The starting design was a 79-residue helical minibinder against a bacterial replication protein, and it lay with its first two helices across the target's surface. All structures and outcomes described here were predicted by computer, with no experimental check.

Target sequence: MNALLMAMCFYYDPLSNKVLRSLREIALECGLATKSLSGEVSITRAIRALESLEKDFEFVACSSDCYSTAEIFFTPKLFEFLGVFPLSLSEARLKCLAAKNSGRESAADII

Starting binder: SFEAMKNEALMLIIIAKYALLGSPKATEEDFDFLTEMFRKLLKAKTKEEIKEIVREVYERFRGFLSEEERRLFEELLNQ

Folding the sequences together gives this model.
Amino acid sequence: MNALLMAMCFYYDPLSNKVLRSLREIALECGLATKSLSGEVSITRAIRALESLEKDFEFVACSSDCYSTAEIFFTPKLFEFLGVFPLSLSEARLKCLAAKNSGRESAADII
Amino acid sequence: SFEAMKNEALMLIIIAKYALLGSPKATEEDFDFLTEMFRKLLKAKTKEEIKEIVREVYERFRGFLSEEERRLFEELLNQ
Repeated sequence: MNALLMAMCFYYDPLSNKVLRSLREIALECGLATKSLSGEVSITRAIRALESLEKDFEFVACSSDCYSTAEIFFTPKLFEFLGVFPLSLSEARLKCLAAKNSGRESAADII
Repeated sequence: SFEAMKNEALMLIIIAKYALLGSPKATEEDFDFLTEMFRKLLKAKTKEEIKEIVREVYERFRGFLSEEERRLFEELLNQ
């Protein structure tokens, strides 16, 4: 399991069912980015990895083929692979809703 | 191996995040701390760094964890 997938899991939001960080941000955190002297960032390795996760493994669904800016959604196949069964996911969503409804305003800002 | 321990630790941090998401007692500071620990873990280069990060997460958040989840943390910390 590579660092890219783990970072996406960490930033995953059960309520919106999407990853709350761009591929560029995650690539920088994971060491999959190369910066030029001008500050331009190359994330070619992260793009190839994300494409494989979508096309080959079907663990994610991306909003567009422009992977550097695409929204990233998790599929049921990923949850099955990670051992997070549908009941566990429903439980996580219920816990998130309950915490939000208790008036935890600052927690919503973290996500 | 180092990579195996790092992958286990990353999973434990994710477990902690979901424990916090499911608790009305979790604060913004708790999520900020966990995000910082996750970022440090991504950059960790030694088993000692990994264990220290996991220990800090465990000590702060053990009260949010199930018995089974606590066991997983303790198994890594005892390696």

The binder's Ile13, Ile14, Lys17, Leu34, Thr35 and Phe38 surrounded the target's Phe10, while its Leu10, Met11 and Ile14 met the target's Met6. Further along, binder Tyr18 rested against target Pro14 and Ala92, and binder Arg39 formed a salt bridge with target Glu29. Each mutant of the binder was made from, and compared with, the best design up to that point, which I call the reference.

Ile14Val made no real difference to predicted complex formation. The side chain, one carbon shorter, kept the target's Phe10 and exchanged its Met6 for Cys9. A branched hydrophobic residue still covered the aromatic ring, which may be why little changed. The starting design remained the reference.

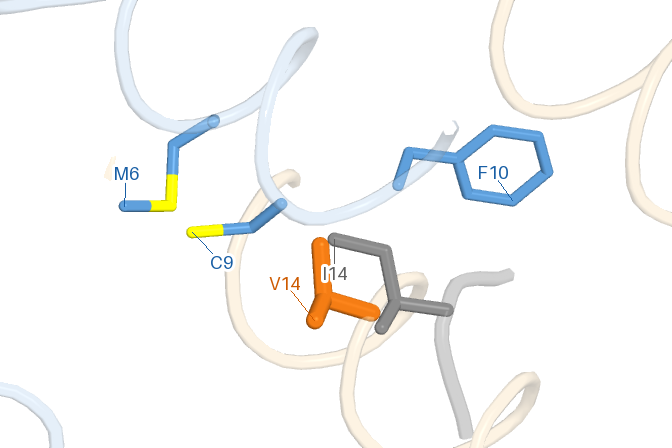
Ile14Val beside target Met6, Cys9 and Phe10, with the old side chain in gray, the new one in orange and target residues in blue. Only one of the repeated predictions is pictured each time, with dashes for its possible hydrogen bonds; only those that persist from model to model count as bonds in the text.

With Leu21Glu, predicted binding improved, and this mutant became the reference. Leucine had leaned on the target's Cys96, whereas glutamate only grazed Cys96, Ala99 and Arg104, which hardly explains a gain. The benefit may have arisen elsewhere, since binder Lys6, Asn7 and Tyr18 picked up target Met6, Met1 and Cys96, respectively, although other contacts were lost.

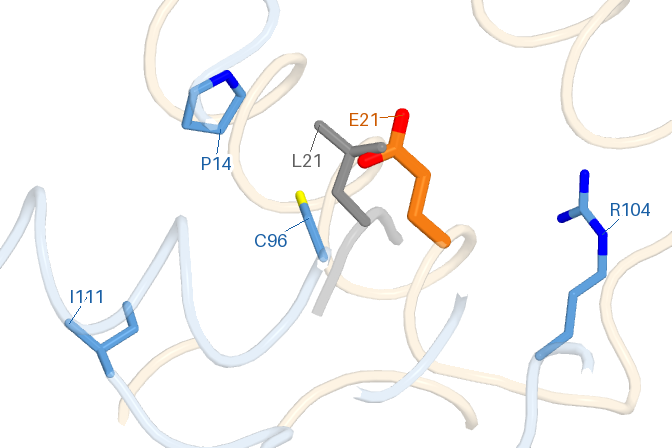
Leu21Glu with target Pro14, Cys96, Arg104 and Ile111.

Modelling suggested that Ile14Leu with Glu21Ile greatly enhanced recognition of the target, and both were carried forward. Leu14 kept the target's Cys9 and Phe10 and also reached its Phe85. Ile21 settled against target Lys95 and Cys96 and made a backbone hydrogen bond to Arg104. Closer nonpolar packing at both sites is a plausible cause, but the credit cannot be divided between them.

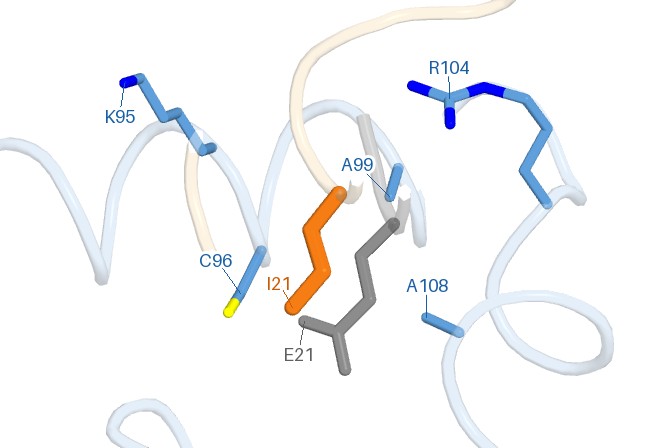
Glu21Ile with target Lys95, Cys96, Ala99, Arg104 and Ala108.

Ala19Asn plus Leu41Ser left predicted affinity far lower than before. Ala19 had only brushed the target's Lys95, but Leu41 had lain against its Met6. Neither replacement held a steady contact, and the binder shifted on the target. A small polar serine offers little cover to a methionine, though the asparagine may also have contributed.

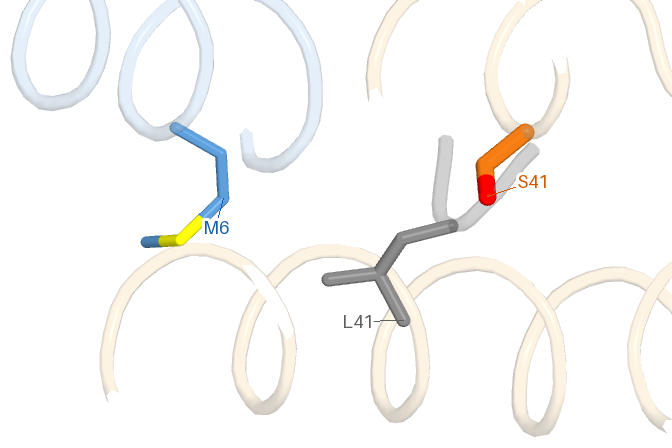
Leu41Ser and target Met6.

Predicted binding strength for Ser23Gln with Phe31Leu was far below that of the reference. Ser23 had made a backbone hydrogen bond to the target's Arg104, and Phe31 had covered its Ala107 and Ile111. Both positions lost steady contact, and the binder's Pro24 also left Arg104. Together, the mutations appear to have loosened the hold on the target's C-terminal end.

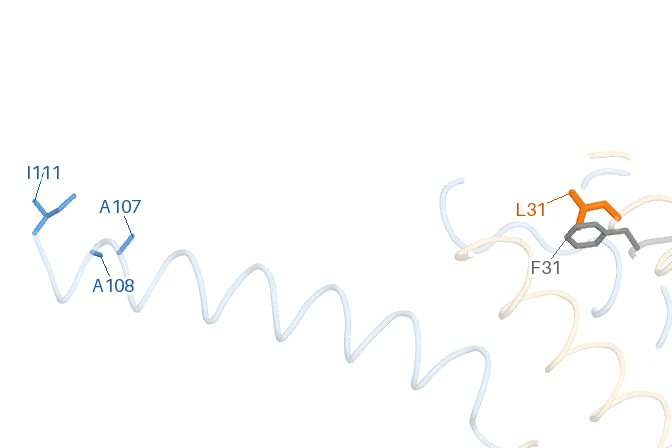
Phe31Leu with target Ala107, Ala108 and Ile111.

Lys6Pro gave a binder predicted to be tighter than the reference, and it took over that role. Lysine had lain along the target's Met6, which proline scarcely reached, while the neighbouring binder Asn7 gained target Phe85. Proline restricts the backbone and may have adjusted this early part of the first helix, but the contacts alone do not settle the reason.

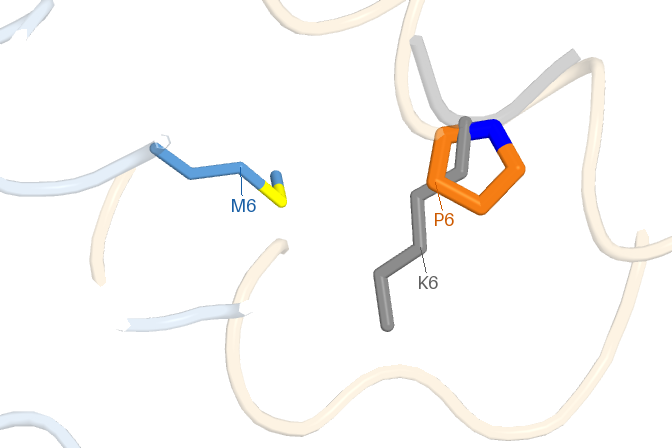
Lys6Pro and target Met6.

The consequence of Arg39Gln with Leu42Phe was a large predicted loss in complex formation. Neutral glutamine could not keep arginine's salt bridge to the target's Glu29. Phe42 held on to target Ala3 but traded Met6 for Cys30 and Leu32, and binder Asn7 lost target Met1 and Phe85. The missing charge, the extra bulk or both could have been responsible.

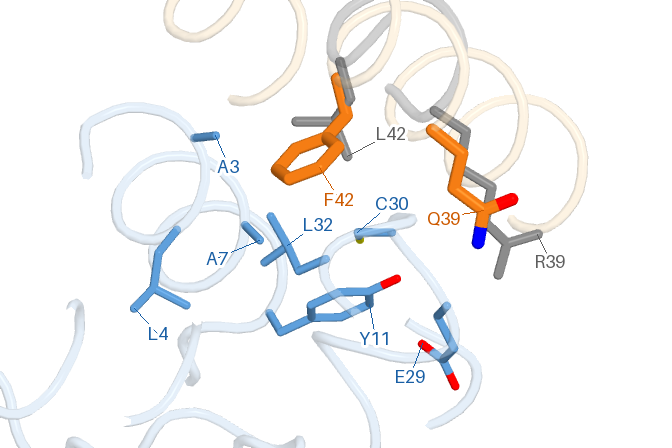
Leu42Phe and Arg39Gln with target Ala3, Leu4, Ala7, Tyr11, Glu29, Cys30 and Leu32.

For Phe38Glu, predicted binding worsened sharply. The phenylalanine had bridged the target's Met6, Ala7 and Phe10, and with glutamate there the complex could not be placed with any confidence. Burying a carboxylate against nonpolar side chains means stripping away its water with nothing to compensate, which is the likely problem.

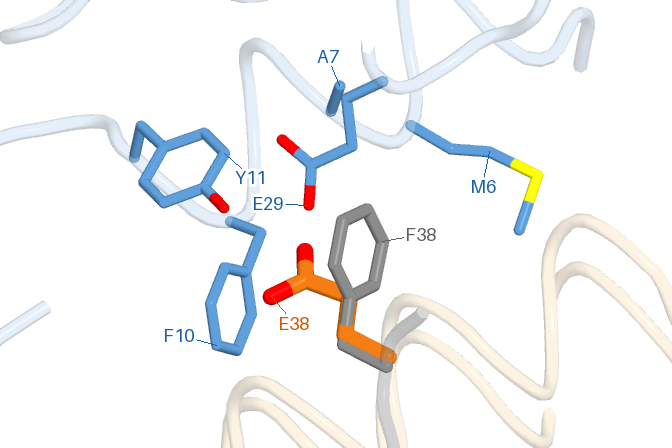
Phe38Glu laid onto the earlier design's pose, with target Met6, Ala7, Phe10, Tyr11 and Glu29.

Modelling indicated that Leu14Met with Pro24Ala hindered recognition. Methionine retained the target's Cys9 and Phe10 but missed Leu87, which leucine touched in this reference. Alanine barely reached target Arg104, where proline had sat against it. Both replacements are more flexible and each gave up some packing, so either could account for the decline.

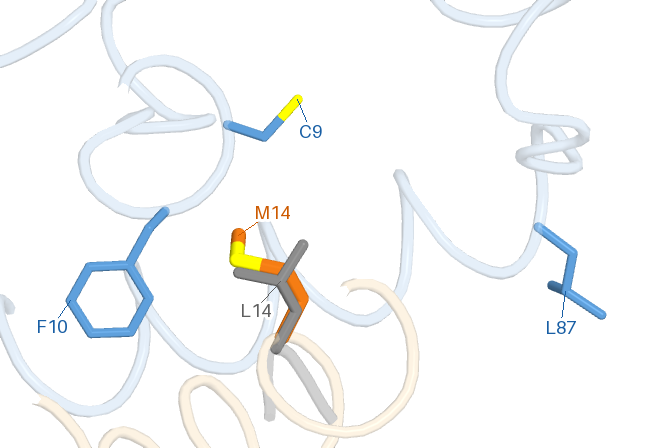
Leu14Met with target Cys9, Phe10 and Leu87.

Ile21Asp left computed affinity much lower than before. Aspartate still met the target's Cys96, but lost isoleucine's contact with Ala107 and its backbone hydrogen bond to Arg104. Glutamate had outperformed leucine here in an earlier background, so a simple ban on negative charge does not fit. The short side chain may just have filled the site poorly.

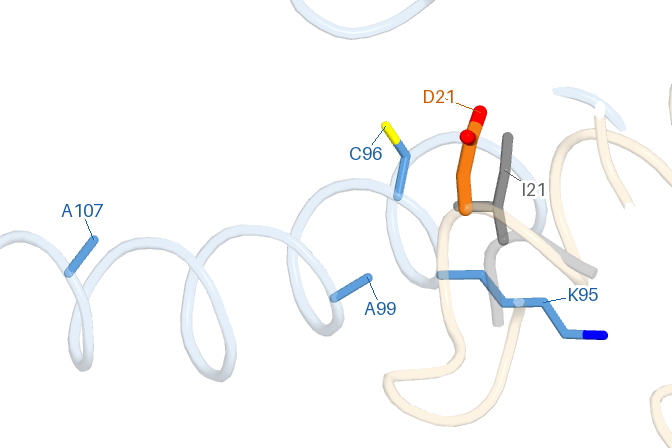
Ile21Asp with target Lys95, Cys96, Ala99 and Ala107.

Predicted binding strength for Ile21Met was also far below the reference. Methionine kept both target Cys96 and Ala107, yet the backbone bond to Arg104 disappeared, and binder Met11 and Leu14 lost target Leu87. Being hydrophobic was apparently not enough. Isoleucine's compact, branched shape may have positioned the backbone in a way that a flexible chain did not.

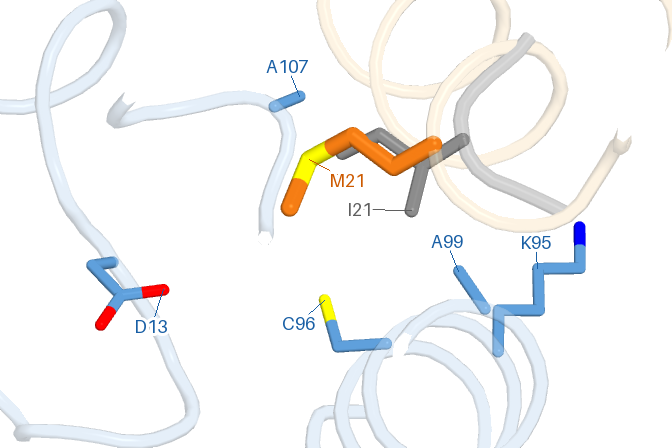
Ile21Met with target Asp13, Lys95, Cys96, Ala99 and Ala107.

Tyr18Phe produced a much looser binder in the prediction. The ring kept the target's Pro14, Ala92 and Cys96 and even added Leu87, while binder Asn7, Leu14 and Leu72 lost target Phe85, Leu87 and Pro86, respectively. Only a hydroxyl had been removed, and no hydrogen bond to the target had been seen for it, so the size of the loss is not well explained.

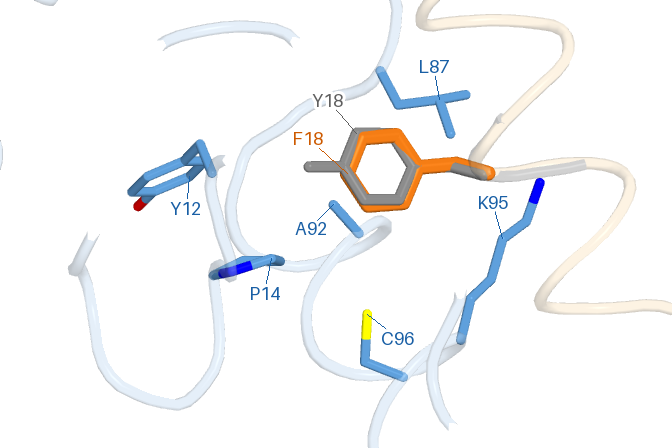
Tyr18Phe with target Tyr12, Pro14, Leu87, Ala92, Lys95 and Cys96.

Glu8Arg had essentially no consequence for predicted complex formation, and the reference stayed. Glutamate had just skimmed the target's Phe85, and arginine made no lasting contact. The position seems to lie far enough outside the interface to tolerate a charge reversal.

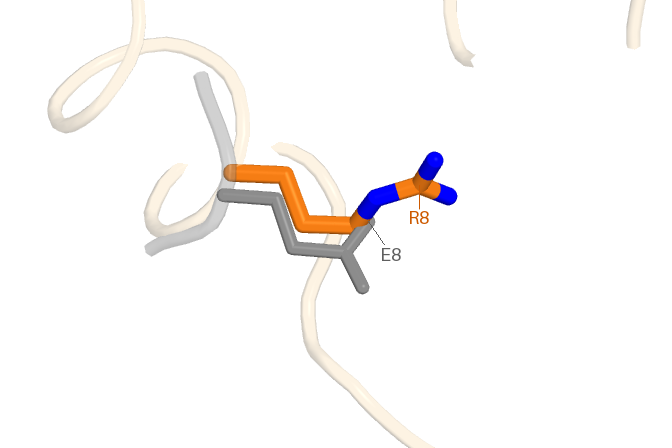
Glu8Arg, with no target residue close enough to be drawn.

With Asn7Trp and Lys17Met, predicted binding worsened. Tryptophan found the target's Leu5, Met6, Cys9 and Leu82, but gave up asparagine's contacts with Met1 and Phe85, including a hydrogen bond to the Met1 backbone. Met17 kept target Ile111 but lacked lysine's hydrogen bonds to the backbone of Phe10 and Tyr12. The added nonpolar surface seemingly did not repay the polar interactions lost across the pair.

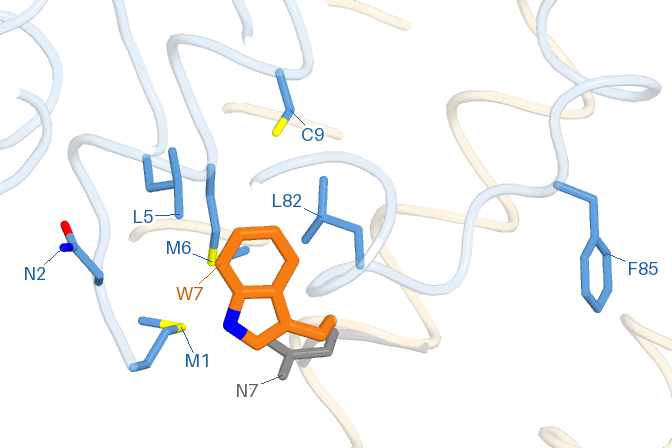
Asn7Trp with target Met1, Asn2, Leu5, Met6, Cys9, Leu82 and Phe85.

Modelling suggested that Thr35Trp severely hindered recognition. Threonine had touched the target's Phe10, and tryptophan reached both Phe10 and Tyr11. However, the binder shifted, and its Asn7 came away from target Met1 and Phe85. The large indole probably could not fit without displacing the rest of the interface.

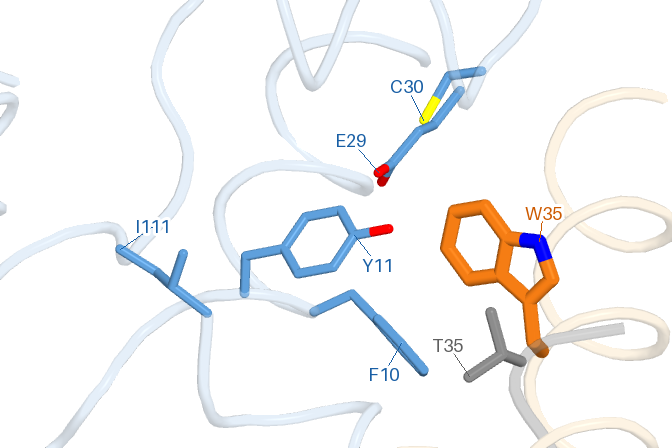
Thr35Trp with target Phe10, Tyr11, Glu29, Cys30 and Ile111.

Leu41Tyr left predicted affinity lower than before. Both side chains lay against the target's Met6, but in the mutant binder Asn7 lost target Met1 and binder Leu14 lost target Leu87. A new contact between binder Phe2 and target Phe81 did not make up for this. The larger ring may have crowded the target's N-terminal end.

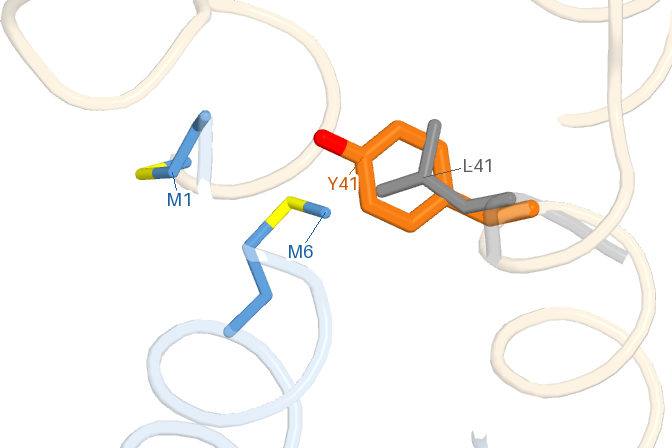
Leu41Tyr with target Met1 and Met6.

Computed binding strength for Tyr18Asp fell far short of the reference. Aspartate formed a salt bridge with the target's Lys95 but abandoned Pro14, Ala92 and Cys96. One ion pair was presumably a poor exchange for that broad packing. Since phenylalanine had also fared badly, the site appears to prefer tyrosine specifically.

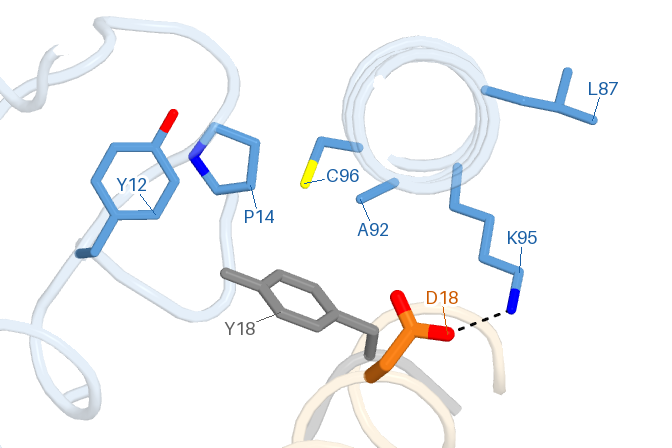
Tyr18Asp with target Tyr12, Pro14, Leu87, Ala92, Lys95 and Cys96.

Leu34Val yielded a binder expected to be far looser than the reference. Valine still touched the target's Phe10, but binder Asn7 and Met11 lost target Phe85, and Asn7 lost its hydrogen bond to target Met1. Valine is shorter and less suited to helices, so it may have altered how the two helices sat together, though the local contact shows no clear cause.

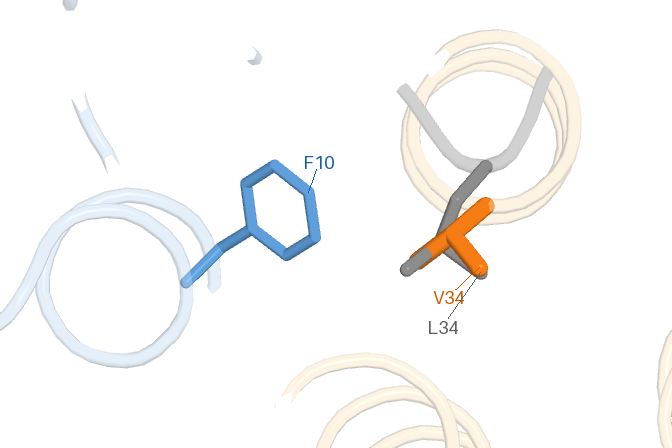
Leu34Val and target Phe10.

The best design overall was the one reached with Lys6Pro. Relative to the start it carried Lys6Pro, Ile14Leu and Leu21Ile, and it was predicted to bind far better, with a confidently modelled interface.

Final binder: SFEAMPNEALMLILIAKYALIGSPKATEEDFDFLTEMFRKLLKAKTKEEIKEIVREVYERFRGFLSEEERRLFEELLNQ

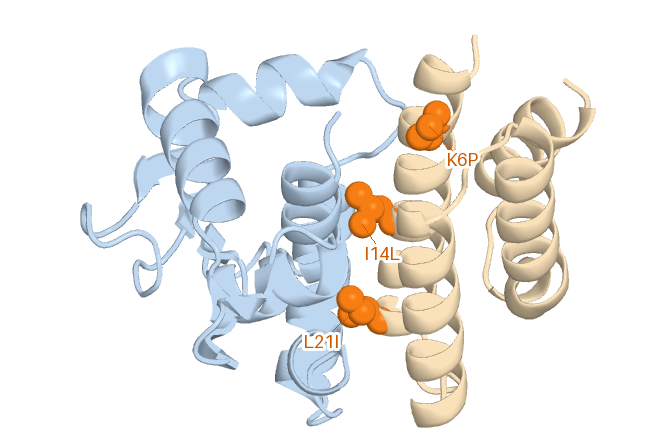
The final complex, with the target in pale blue, the binder in pale orange and side chains that differ from the start as orange spheres.

For this target, the predictions favor a closely fitted, mostly nonpolar surface around its Met6 and Phe10. On the binder, that means aromatic Phe38, aliphatic Leu10, Ile13, Leu14, Leu34, Leu41 and Leu42, and a small residue such as threonine at position 35. Beyond that patch, they favor tyrosine at 18 against target Pro14, Ala92 and Cys96, and isoleucine at 21 against target Cys96 and Ala107. Proline was preferred to lysine at binder position 6, while position 8 accepted either charge.

Several other binder residues look worth keeping, although they were only changed in pairs: Asn7 and Lys17 for hydrogen bonds to the target's backbone, Arg39 for the salt bridge to its Glu29, and Ser23, Pro24 and Phe31 near its C-terminal end. The predictions argue against acidic residues at binder positions 18 and 38, aspartate or methionine at 21, and bulky rings at 35 and 41. Even conservative mutations such as Tyr18Phe and Leu34Val were costly, so a retained or added local contact should be judged alongside what happens to the rest of the interface.